Side-chain changes in a nanobody against a cupin domain

The target is a cupin type-2 domain-containing protein from Aquificaceae.

Target sequence: MKVNLLKVPFDESRTRHTLAYDSKEARLVVFSMPPGSEVPPHTSPSRVLLYCAKGSGEFLKGKDWIAVEEGDVVACEPLEPHGMKASTPMIVVATIAPAP

Starting nanobody, numbered sequentially along the chain: QVQLVESGGGSVQAGGSLRLSCAASGSFSSLKALGWFRQAPGKEREGVAALIRISGVKYYANSVKGRFTVSLDNAKNTVYLQMNSLKPEDTALYYCAASSSKDLSDLYPGDYDYWGQGTQVTVSA

Predicted starting complex, target first:
């Protein structure tokens, strides 16, 4: 299966959540985020890898908001708080393993 | 097809609590988001709280953050809205909604495919 993560729906006023891949072993969710938008802090029972595929902003890891730009990956432990803030239009790929 | 049935509405005084329930029947496992919307007389329907199941993210309207909690019981195919510290401004008809879409936003009603009939919440001063 092939998915172009830069061709997901984009809304200039709202963050979109796109289910790009789903299996027992892994899930891919793509967030397309207008500037100034936020995905609020939350947790997962699974390991979550956050990849900034386009743009820039911040990722939450635990208690720390980490500045990120295109190409950066932040790995979050199970049950560790994570989230996102977009400074520019931003595309984030979340790999969730295993799928919850 | 999915059917949604709300319950738990009623009248309370300001500062009180209510818990709304929404029982889903049919293809519950296909639902990618579940949420609560409300409409006061003369106003447009607005998003209150949603759980985006594909990502695990919960969204709340600013007016209800810290007071309302959305949660899901997969075993009972039921989504809940716990409403604490209720205010007269919370008076509205509350709808349960669900989406089977693979592409979702936060509290946008246009993303939701299935709607319940609504349950009335009235908060007196």
């Amino acid at each position: 299966m092939k998915v172009n993560l830069l061709k997901v729906p984009f809304d200039e006023s709202r963050t979109r959540h796109t289910l790009a891949y789903d299996s027992k072993e892994a899930r891919l969710v793509v967030f397309s985020m207008p500037p100034g938008s936020e995905v609020p802090p939350h947790t997962s029972p699974s390991r979550v890898l956050l990849y900034c595929a386009k743009g820039s902003g911040e990722f939450l890891k635990g208690k720390d908001w980490i500045a990120v730009e295109e190409g950066d990956v932040v790995a979050c432990e199970p049950l560790e708080p994570h989230g996102m803030k977009a400074s520019t239009p931003m595309i984030v790929v979340a790999t969730i393993a295993p799928a919850p | 097809q999915v059917q949604l049935v709300e319950s738990g509405g009623g009248s309370v005084q300001a500062g009180g609590s209510l818990r709304l329930s929404c029982a889903a029947s049919g293809s519950f496992s296909s639902l990618k988001a579940l949420g609560w919307f409300r409409q006061a007389p003369g106003k447009e329907r607005e998003g209150v709280a949603a759980l985006i199941r594909i990502s695990g993210v919960k969204y709340y309207a600013n007016s209800v953050k810290g007071r309302f909690t959305v949660s899901l019981d997969n075993a009972k195919n039921t989504v809940y809205l716990q409403m604490n510290s209720l205010k007269p401004e919370d008076t509205a008809l509350y709808y349960c909604a669900a989406s089977s879409s693979k592409d979702l936003s936060d509290l946008y009603p246009g993303d939701y495919d299935y709607w319940g009939q609504g349950t009335q919440v009235t908060v007196s001063a």

All structures and effects on binding described here come from computer prediction, not from laboratory measurement.

The first candidate makes L104F+S105Q+Y108K in the binder's CDR3. In silico, its affinity declines relative to the running best, here the starting design. F104 lies against target D11, R14 and R16 but loses the backbone hydrogen bond that L104 made with target H17, and binder K102 loses its own with target L19. Although Q105 adds hydrogen bonds to target T15, K108 puts a positive charge beside target R14. Broken backbone pairing and charge repulsion are both plausible costs.

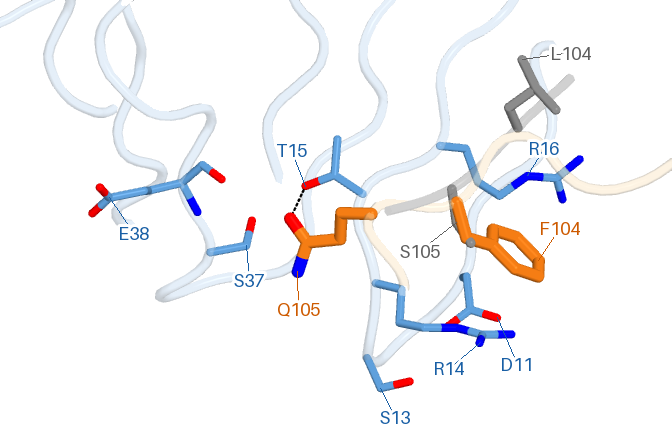
S105Q and L104F near target D11, R14, T15 and R16, with old side chains gray, new ones orange and target residues blue. Only one of the repeated predictions is pictured each time, with dashes for its possible hydrogen bonds; some don't hold up in repeat predictions, and the text doesn't count them.

Next, I54V+D106N lowers predicted binding. In CDR2, the shorter valine keeps its contact with target L19 and its backbone hydrogen bond to target R27, but no longer reaches target H17. In CDR3, the neutral asparagine cannot make the salt bridge that D106 made with target R14, which may be the greater loss.

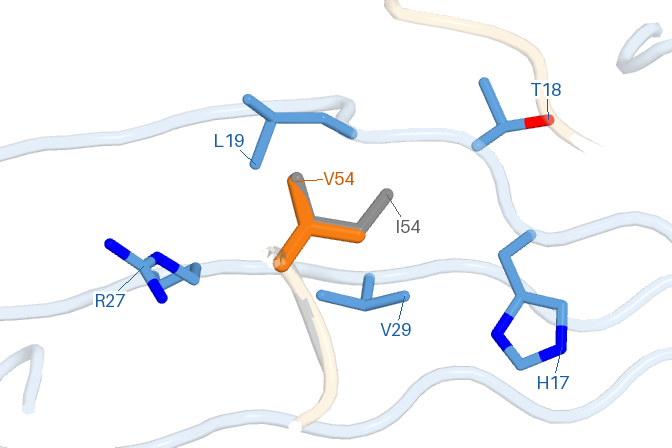
I54V beside target H17, L19 and R27.

Introducing Y59M+S105L+D111Y into the binder sharply lowers its predicted affinity. No reliable pose emerges, so only the old contacts can be read. In CDR2, Y59 hydrogen-bonded to target H17 and rested against it and P40. In CDR3, S105 lay against target R14 and R16, and D111 paired with that R16. Losing both a hydrogen-bonding ring and a charge pair could explain the fall.

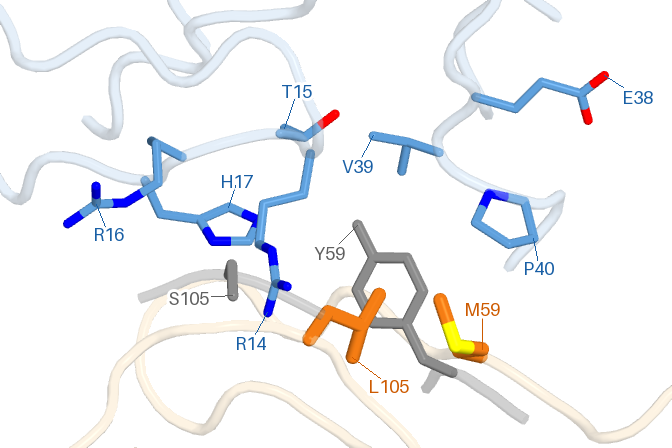
Y59M and S105L with target R14, R16, H17 and P40.

With L107Q+D111W set against the running best, the predicted advantage goes to the running best. Binder position 107 has no stable contact as either residue. W111 rests on target R16 but gives up the salt bridge, and binder D103 loses its backbone hydrogen bond to the same arginine. An aromatic face seems a poor replacement for a negative charge here.

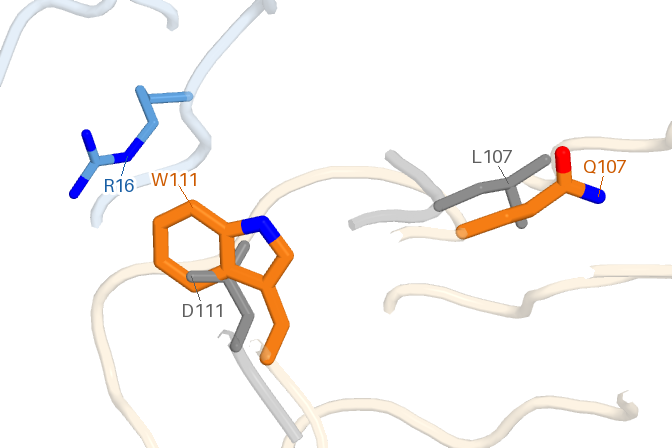
D111W and L107Q with target R16.

Computed affinity following S105T+L107P turns out lower. T105 keeps the serine's contacts with target R14 and R16 and adds T15, while P107 stays off the target. Elsewhere, binder D111 loses its salt bridge to target R16, and binder Y59 leaves target P40. Proline restricts the backbone and branched threonine can too, so the loop may have shifted.

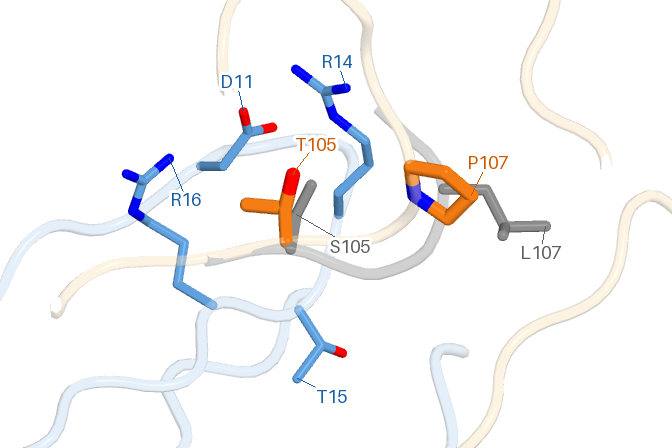
S105T and L107P near target R14, T15 and R16.

In silico, the affinity of V57W+Y59T+D111E falls far below that of the running best, and the complex cannot be placed with confidence. Binder V57 sat among target H17, V39, P40 and H42, where tryptophan may be too bulky. Threonine lacks the reach of Y59, and glutamate keeps the charge of D111 on a longer arm. Their separate effects are unknown.

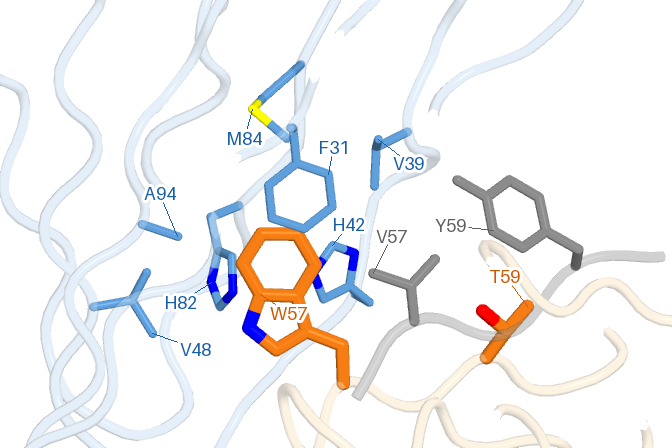
V57W and Y59T with target F31, V39 and H42.

Here R53K+K58I+Y108G raises predicted binding. The two CDR2 positions only graze the target before and after, 53 at R27 and 58 at P40. In CDR3, glycine removes the ring that lay on target R14. Binder D106 now rests on that arginine and gains hydrogen bonds to the backbone of target T15, although binder S105 leaves target R16. Removing the ring may let the loop settle closer, but no change is tested alone. All three are carried forward in the new running best.

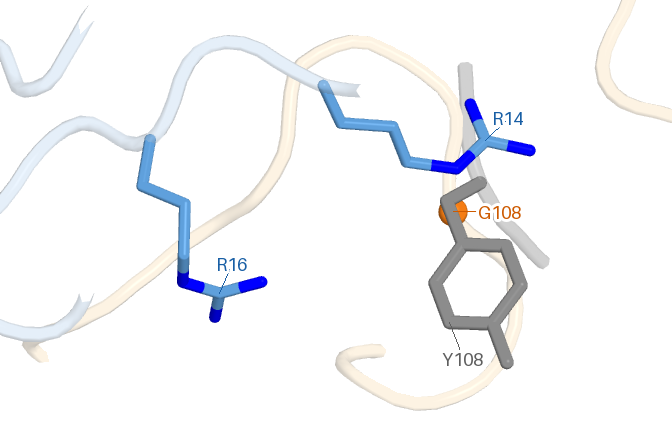
Y108G beside target R14 and R16.

Introducing I54E+D103N greatly lowers the binder's predicted affinity. E54 keeps the backbone hydrogen bond to target R27 and now lies against that residue, yet forms no salt bridge with it. It also leaves target H17 and places a charge by the hydrophobic target L19. In CDR3, N103 still hydrogen-bonds to target R16 and T18 but loses the aspartate's salt bridge to R16. The candidate thus appears to remove a paired charge and add an unpaired one.

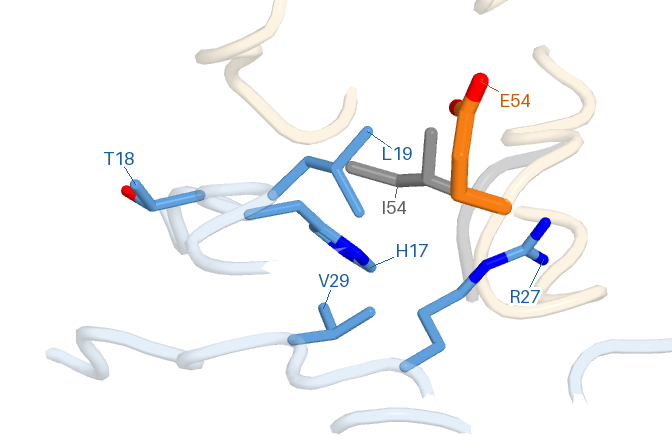
I54E among target H17, L19 and R27.

In the comparison of K102Y+L107D with the running best, predicted binding favors the running best by a wide margin. Y102 still touches target L19 but loses the backbone pairing that lysine had with it, while D107 merely brushes target R14. Binder D103 loses its backbone hydrogen bond to target R16, and binder D106 loses its salt bridge to target R14 and a hydrogen bond to T15. The disturbance seems to spread along CDR3.

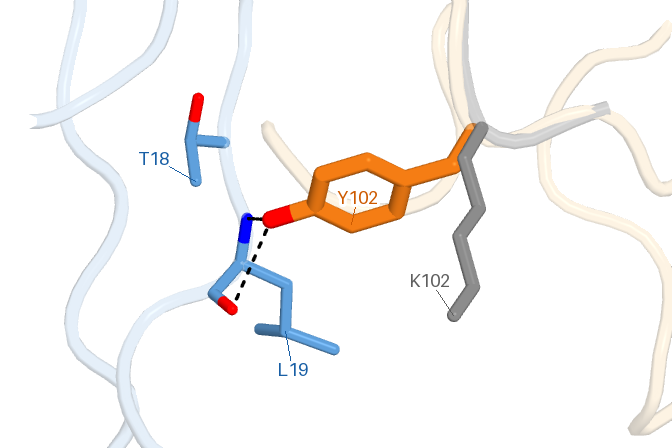
K102Y by target T18 and L19, with the old binder laid onto the new pose.

Predicted affinity following Y59K+D106R turns out much lower, with no dependable pose. Lysine removes the ring that met target H17 and P40. Arginine reverses the charge of a residue that paired with target R14, so repulsion is a likely contributor.

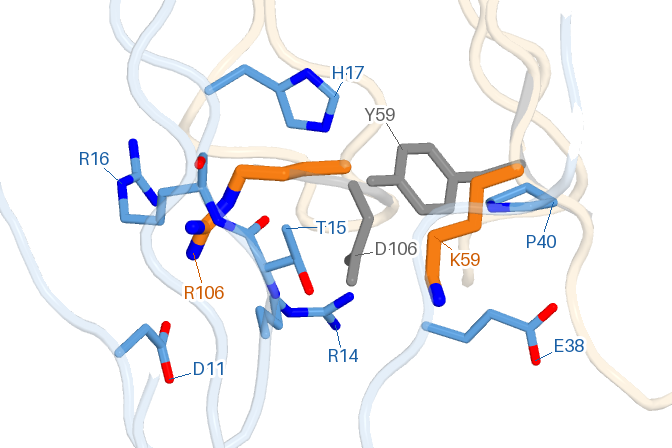
Y59K and D106R with target R14, T15, H17 and P40, the variant laid onto the earlier design's pose.

In silico, the I52T+K102Q+D103N candidate's affinity declines relative to the running best. In CDR2, T52 still touches target H17, though with a smaller, more polar side chain. Q102 keeps the backbone pairing with target L19 but no longer packs against it. N103 again trades the salt bridge to target R16 for a neutral hydrogen bond. Both candidates containing it lose ground, which suggests that the charge matters.

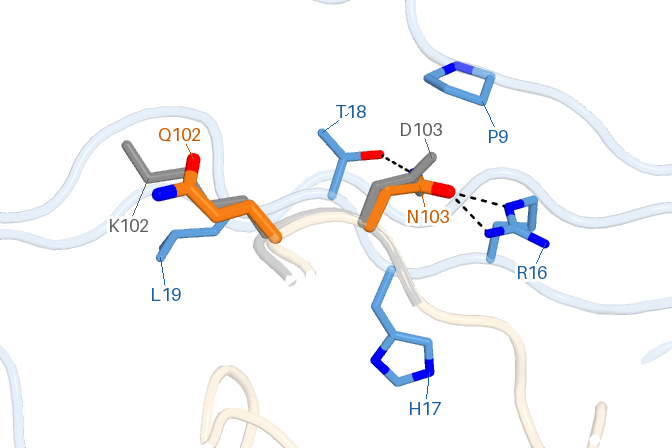
D103N and K102Q near target P9, R16, T18 and L19.

Here I54G+Y59S lowers predicted binding steeply and leaves the pose uncertain. Glycine removes the side chain that covered target H17 and L19, and serine is probably too short to replace tyrosine at target H17 and P40. Together they strip much of the packing surface from CDR2.

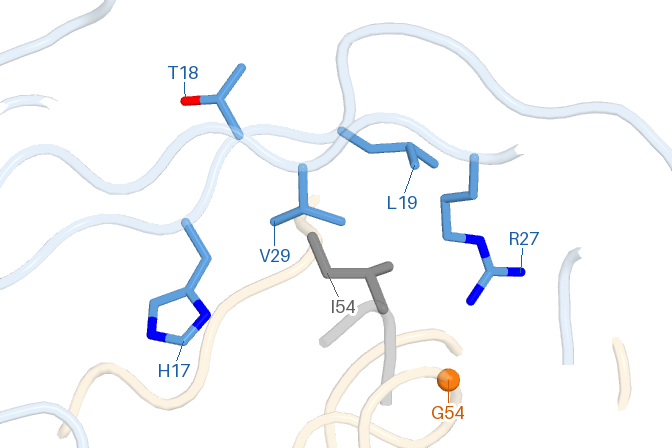
I54G by target H17, L19 and R27, the variant laid onto the earlier design's pose.

Introducing I52Y+S55P into CDR2 also lowers predicted affinity sharply, again without a trustworthy pose. Binder I52 lay against target H17, while binder S55 hydrogen-bonded to it and touched target F31. Tyrosine may crowd the histidine, and proline may distort the loop.

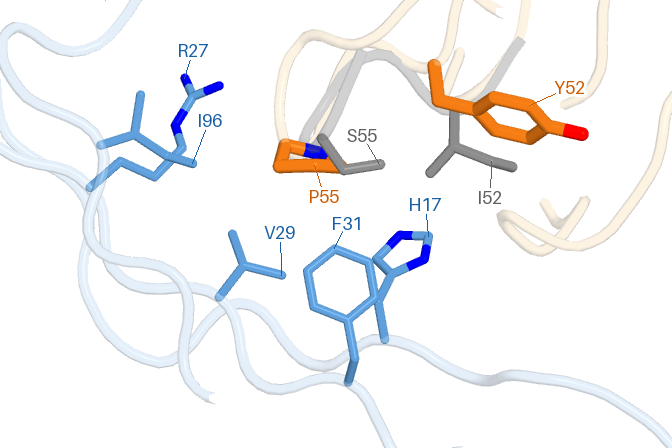
S55P and I52Y with target H17, V29 and F31.

When K32R+D113A is compared with the running best, the predicted advantage goes to the candidate. In CDR1, arginine lies against target L19 just as lysine did, and position 113 in CDR3 has no lasting target contact in either form. The contacts do not explain the gain. Both changes join the running best.

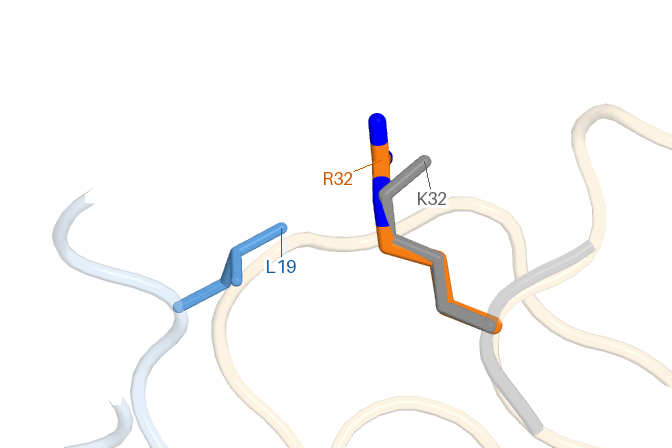
K32R beside target L19.

Modelled affinity following I52F+G108Y+G110E turns out far lower. F52 touches target H17 as isoleucine did, and position 110 remains off the target. The restored Y108 returns to target R14, while binder D106 loses its packing there and its backbone pairing with target T15. This undoes much of the rearrangement seen with glycine, supporting the idea that the ring competes with D106, though the other changes may contribute. Binder K102 also stops packing against target L19.

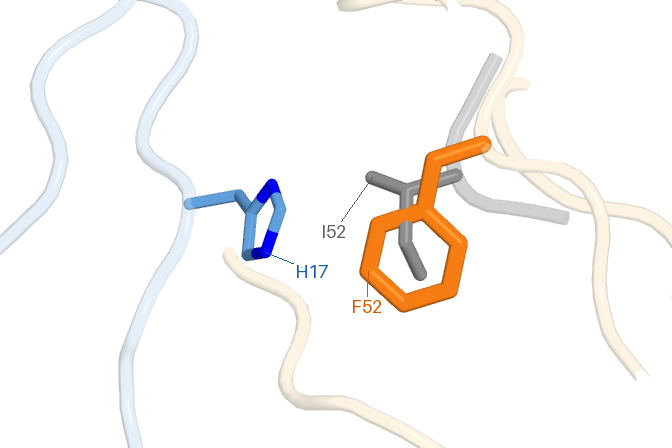
I52F beside target H17.

In silico, I52T+D111Y has lower affinity than the running best. T52 keeps contact with target H17. Y111 rests on target R16 and hydrogen-bonds to it and to target D11, but the salt bridge is gone. Binder I54, S55 and D103 also lose their packing against target H17, F31 and P9, respectively. As with tryptophan, an aromatic residue at 111 does not appear to make up for the charge.

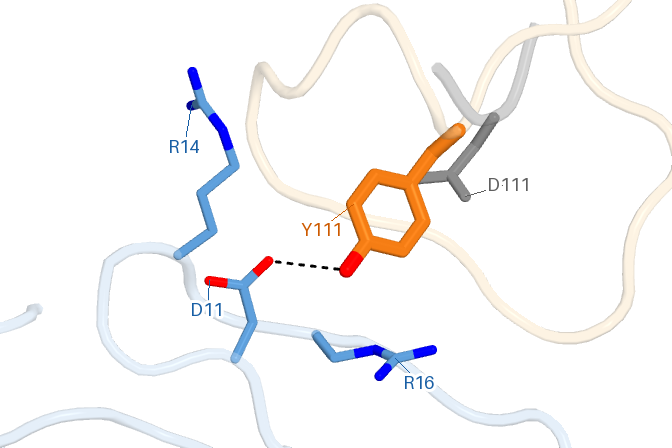
D111Y with target D11, R14 and R16.

Here S55Y+Y59R lowers predicted binding by a large margin. Y55 lies against target H17 and F31 but lacks the serine's hydrogen bond. R59 keeps target P40 and bonds to the backbone of target E38, leaving H17. Binder V57 also leaves that histidine, and binder D106 hydrogen-bonds to it while losing its salt bridge to target R14. Extra bulk at 55 and the missing ring at 59 may together reorganize the site.

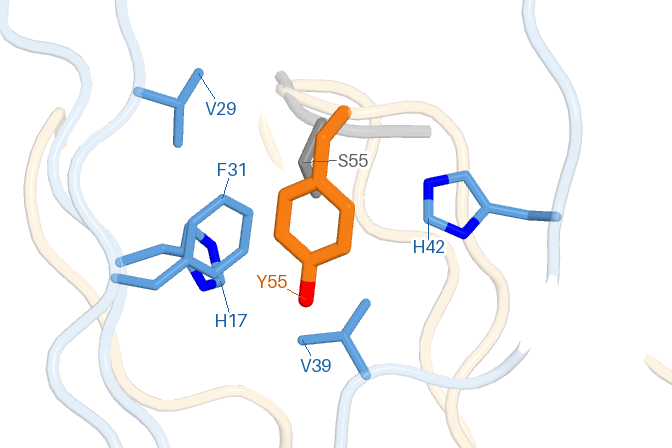
S55Y among target H17, V29, F31 and V39.

Introducing S55A+V57I into the binder raises its predicted affinity. A55 gives up the hydrogen bond to target H17 but stays on F31. I57 keeps target V39, P40 and H42, and exchanges H17 for F31. Binder L104 gains a backbone hydrogen bond to target H17 and D106 gains packing on T15, while binder I54 leaves H17 and D103 loses its bond to T18. A modest increase in nonpolar surface probably suits the patch around target F31 and V39. Both changes are kept.

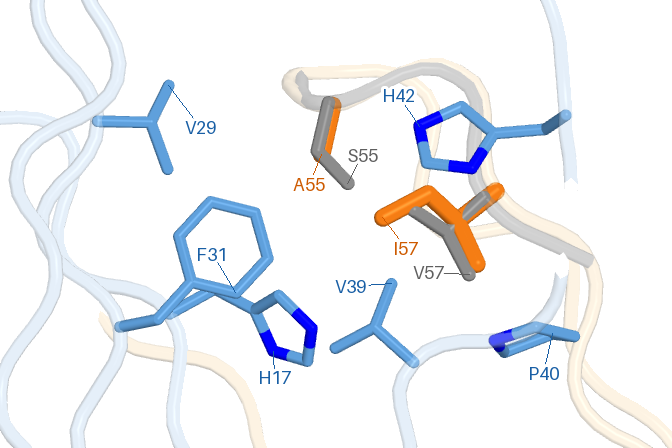
V57I and S55A with target H17, F31, V39, P40 and H42.

This candidate is the best overall. It carries K32R+R53K+S55A+V57I+K58I+Y108G+D113A and is predicted to bind far better than the start, with a confidently modelled interface.

Final sequence: QVQLVESGGGSVQAGGSLRLSCAASGSFSSLRALGWFRQAPGKEREGVAALIKIAGIIYYANSVKGRFTVSLDNAKNTVYLQMNSLKPEDTALYYCAASSSKDLSDLGPGDYAYWGQGTQVTVSA

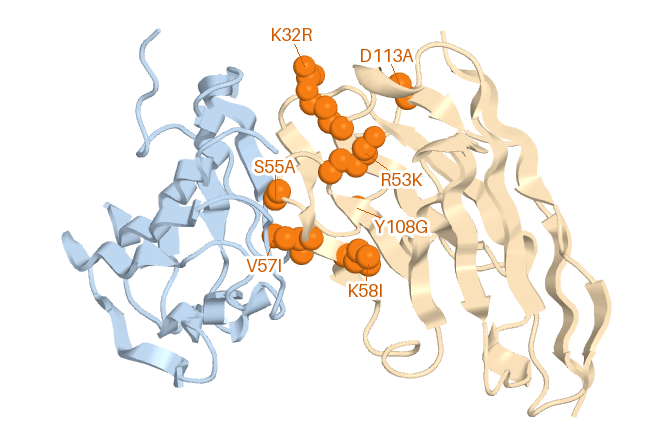
The final complex, with the target pale blue, the binder pale orange and side chains that differ from the start as orange spheres.

The predictions favor a binder whose CDR3 follows the target from R14 to L19, with binder K102, L104 and D106 pairing backbone to backbone with target L19, H17 and T15. They also favor aspartates facing the target's arginines: binder D103 and D111 at R16, and D106 at R14. Neutral or aromatic replacements for these acids, positive charges near target R14 and changes that disturb the backbone pairing are best avoided. Glycine at binder 108 appears to leave useful room for D106.

In CDR2, the predictions favor moderately sized nonpolar side chains: binder I52 on target H17, I54 on L19, and A55 and I57 at the patch around F31. Binder Y59 supplies a ring and a hydrogen bond at target H17, and every candidate replacing it fares much worse. Large aromatics at binder 52, 55 or 57, proline at 55, and glycine or glutamate at 54 all occur in strongly disfavored candidates. Because every change was made alongside others, these preferences are inferred from combinations, and those that recur deserve the most weight.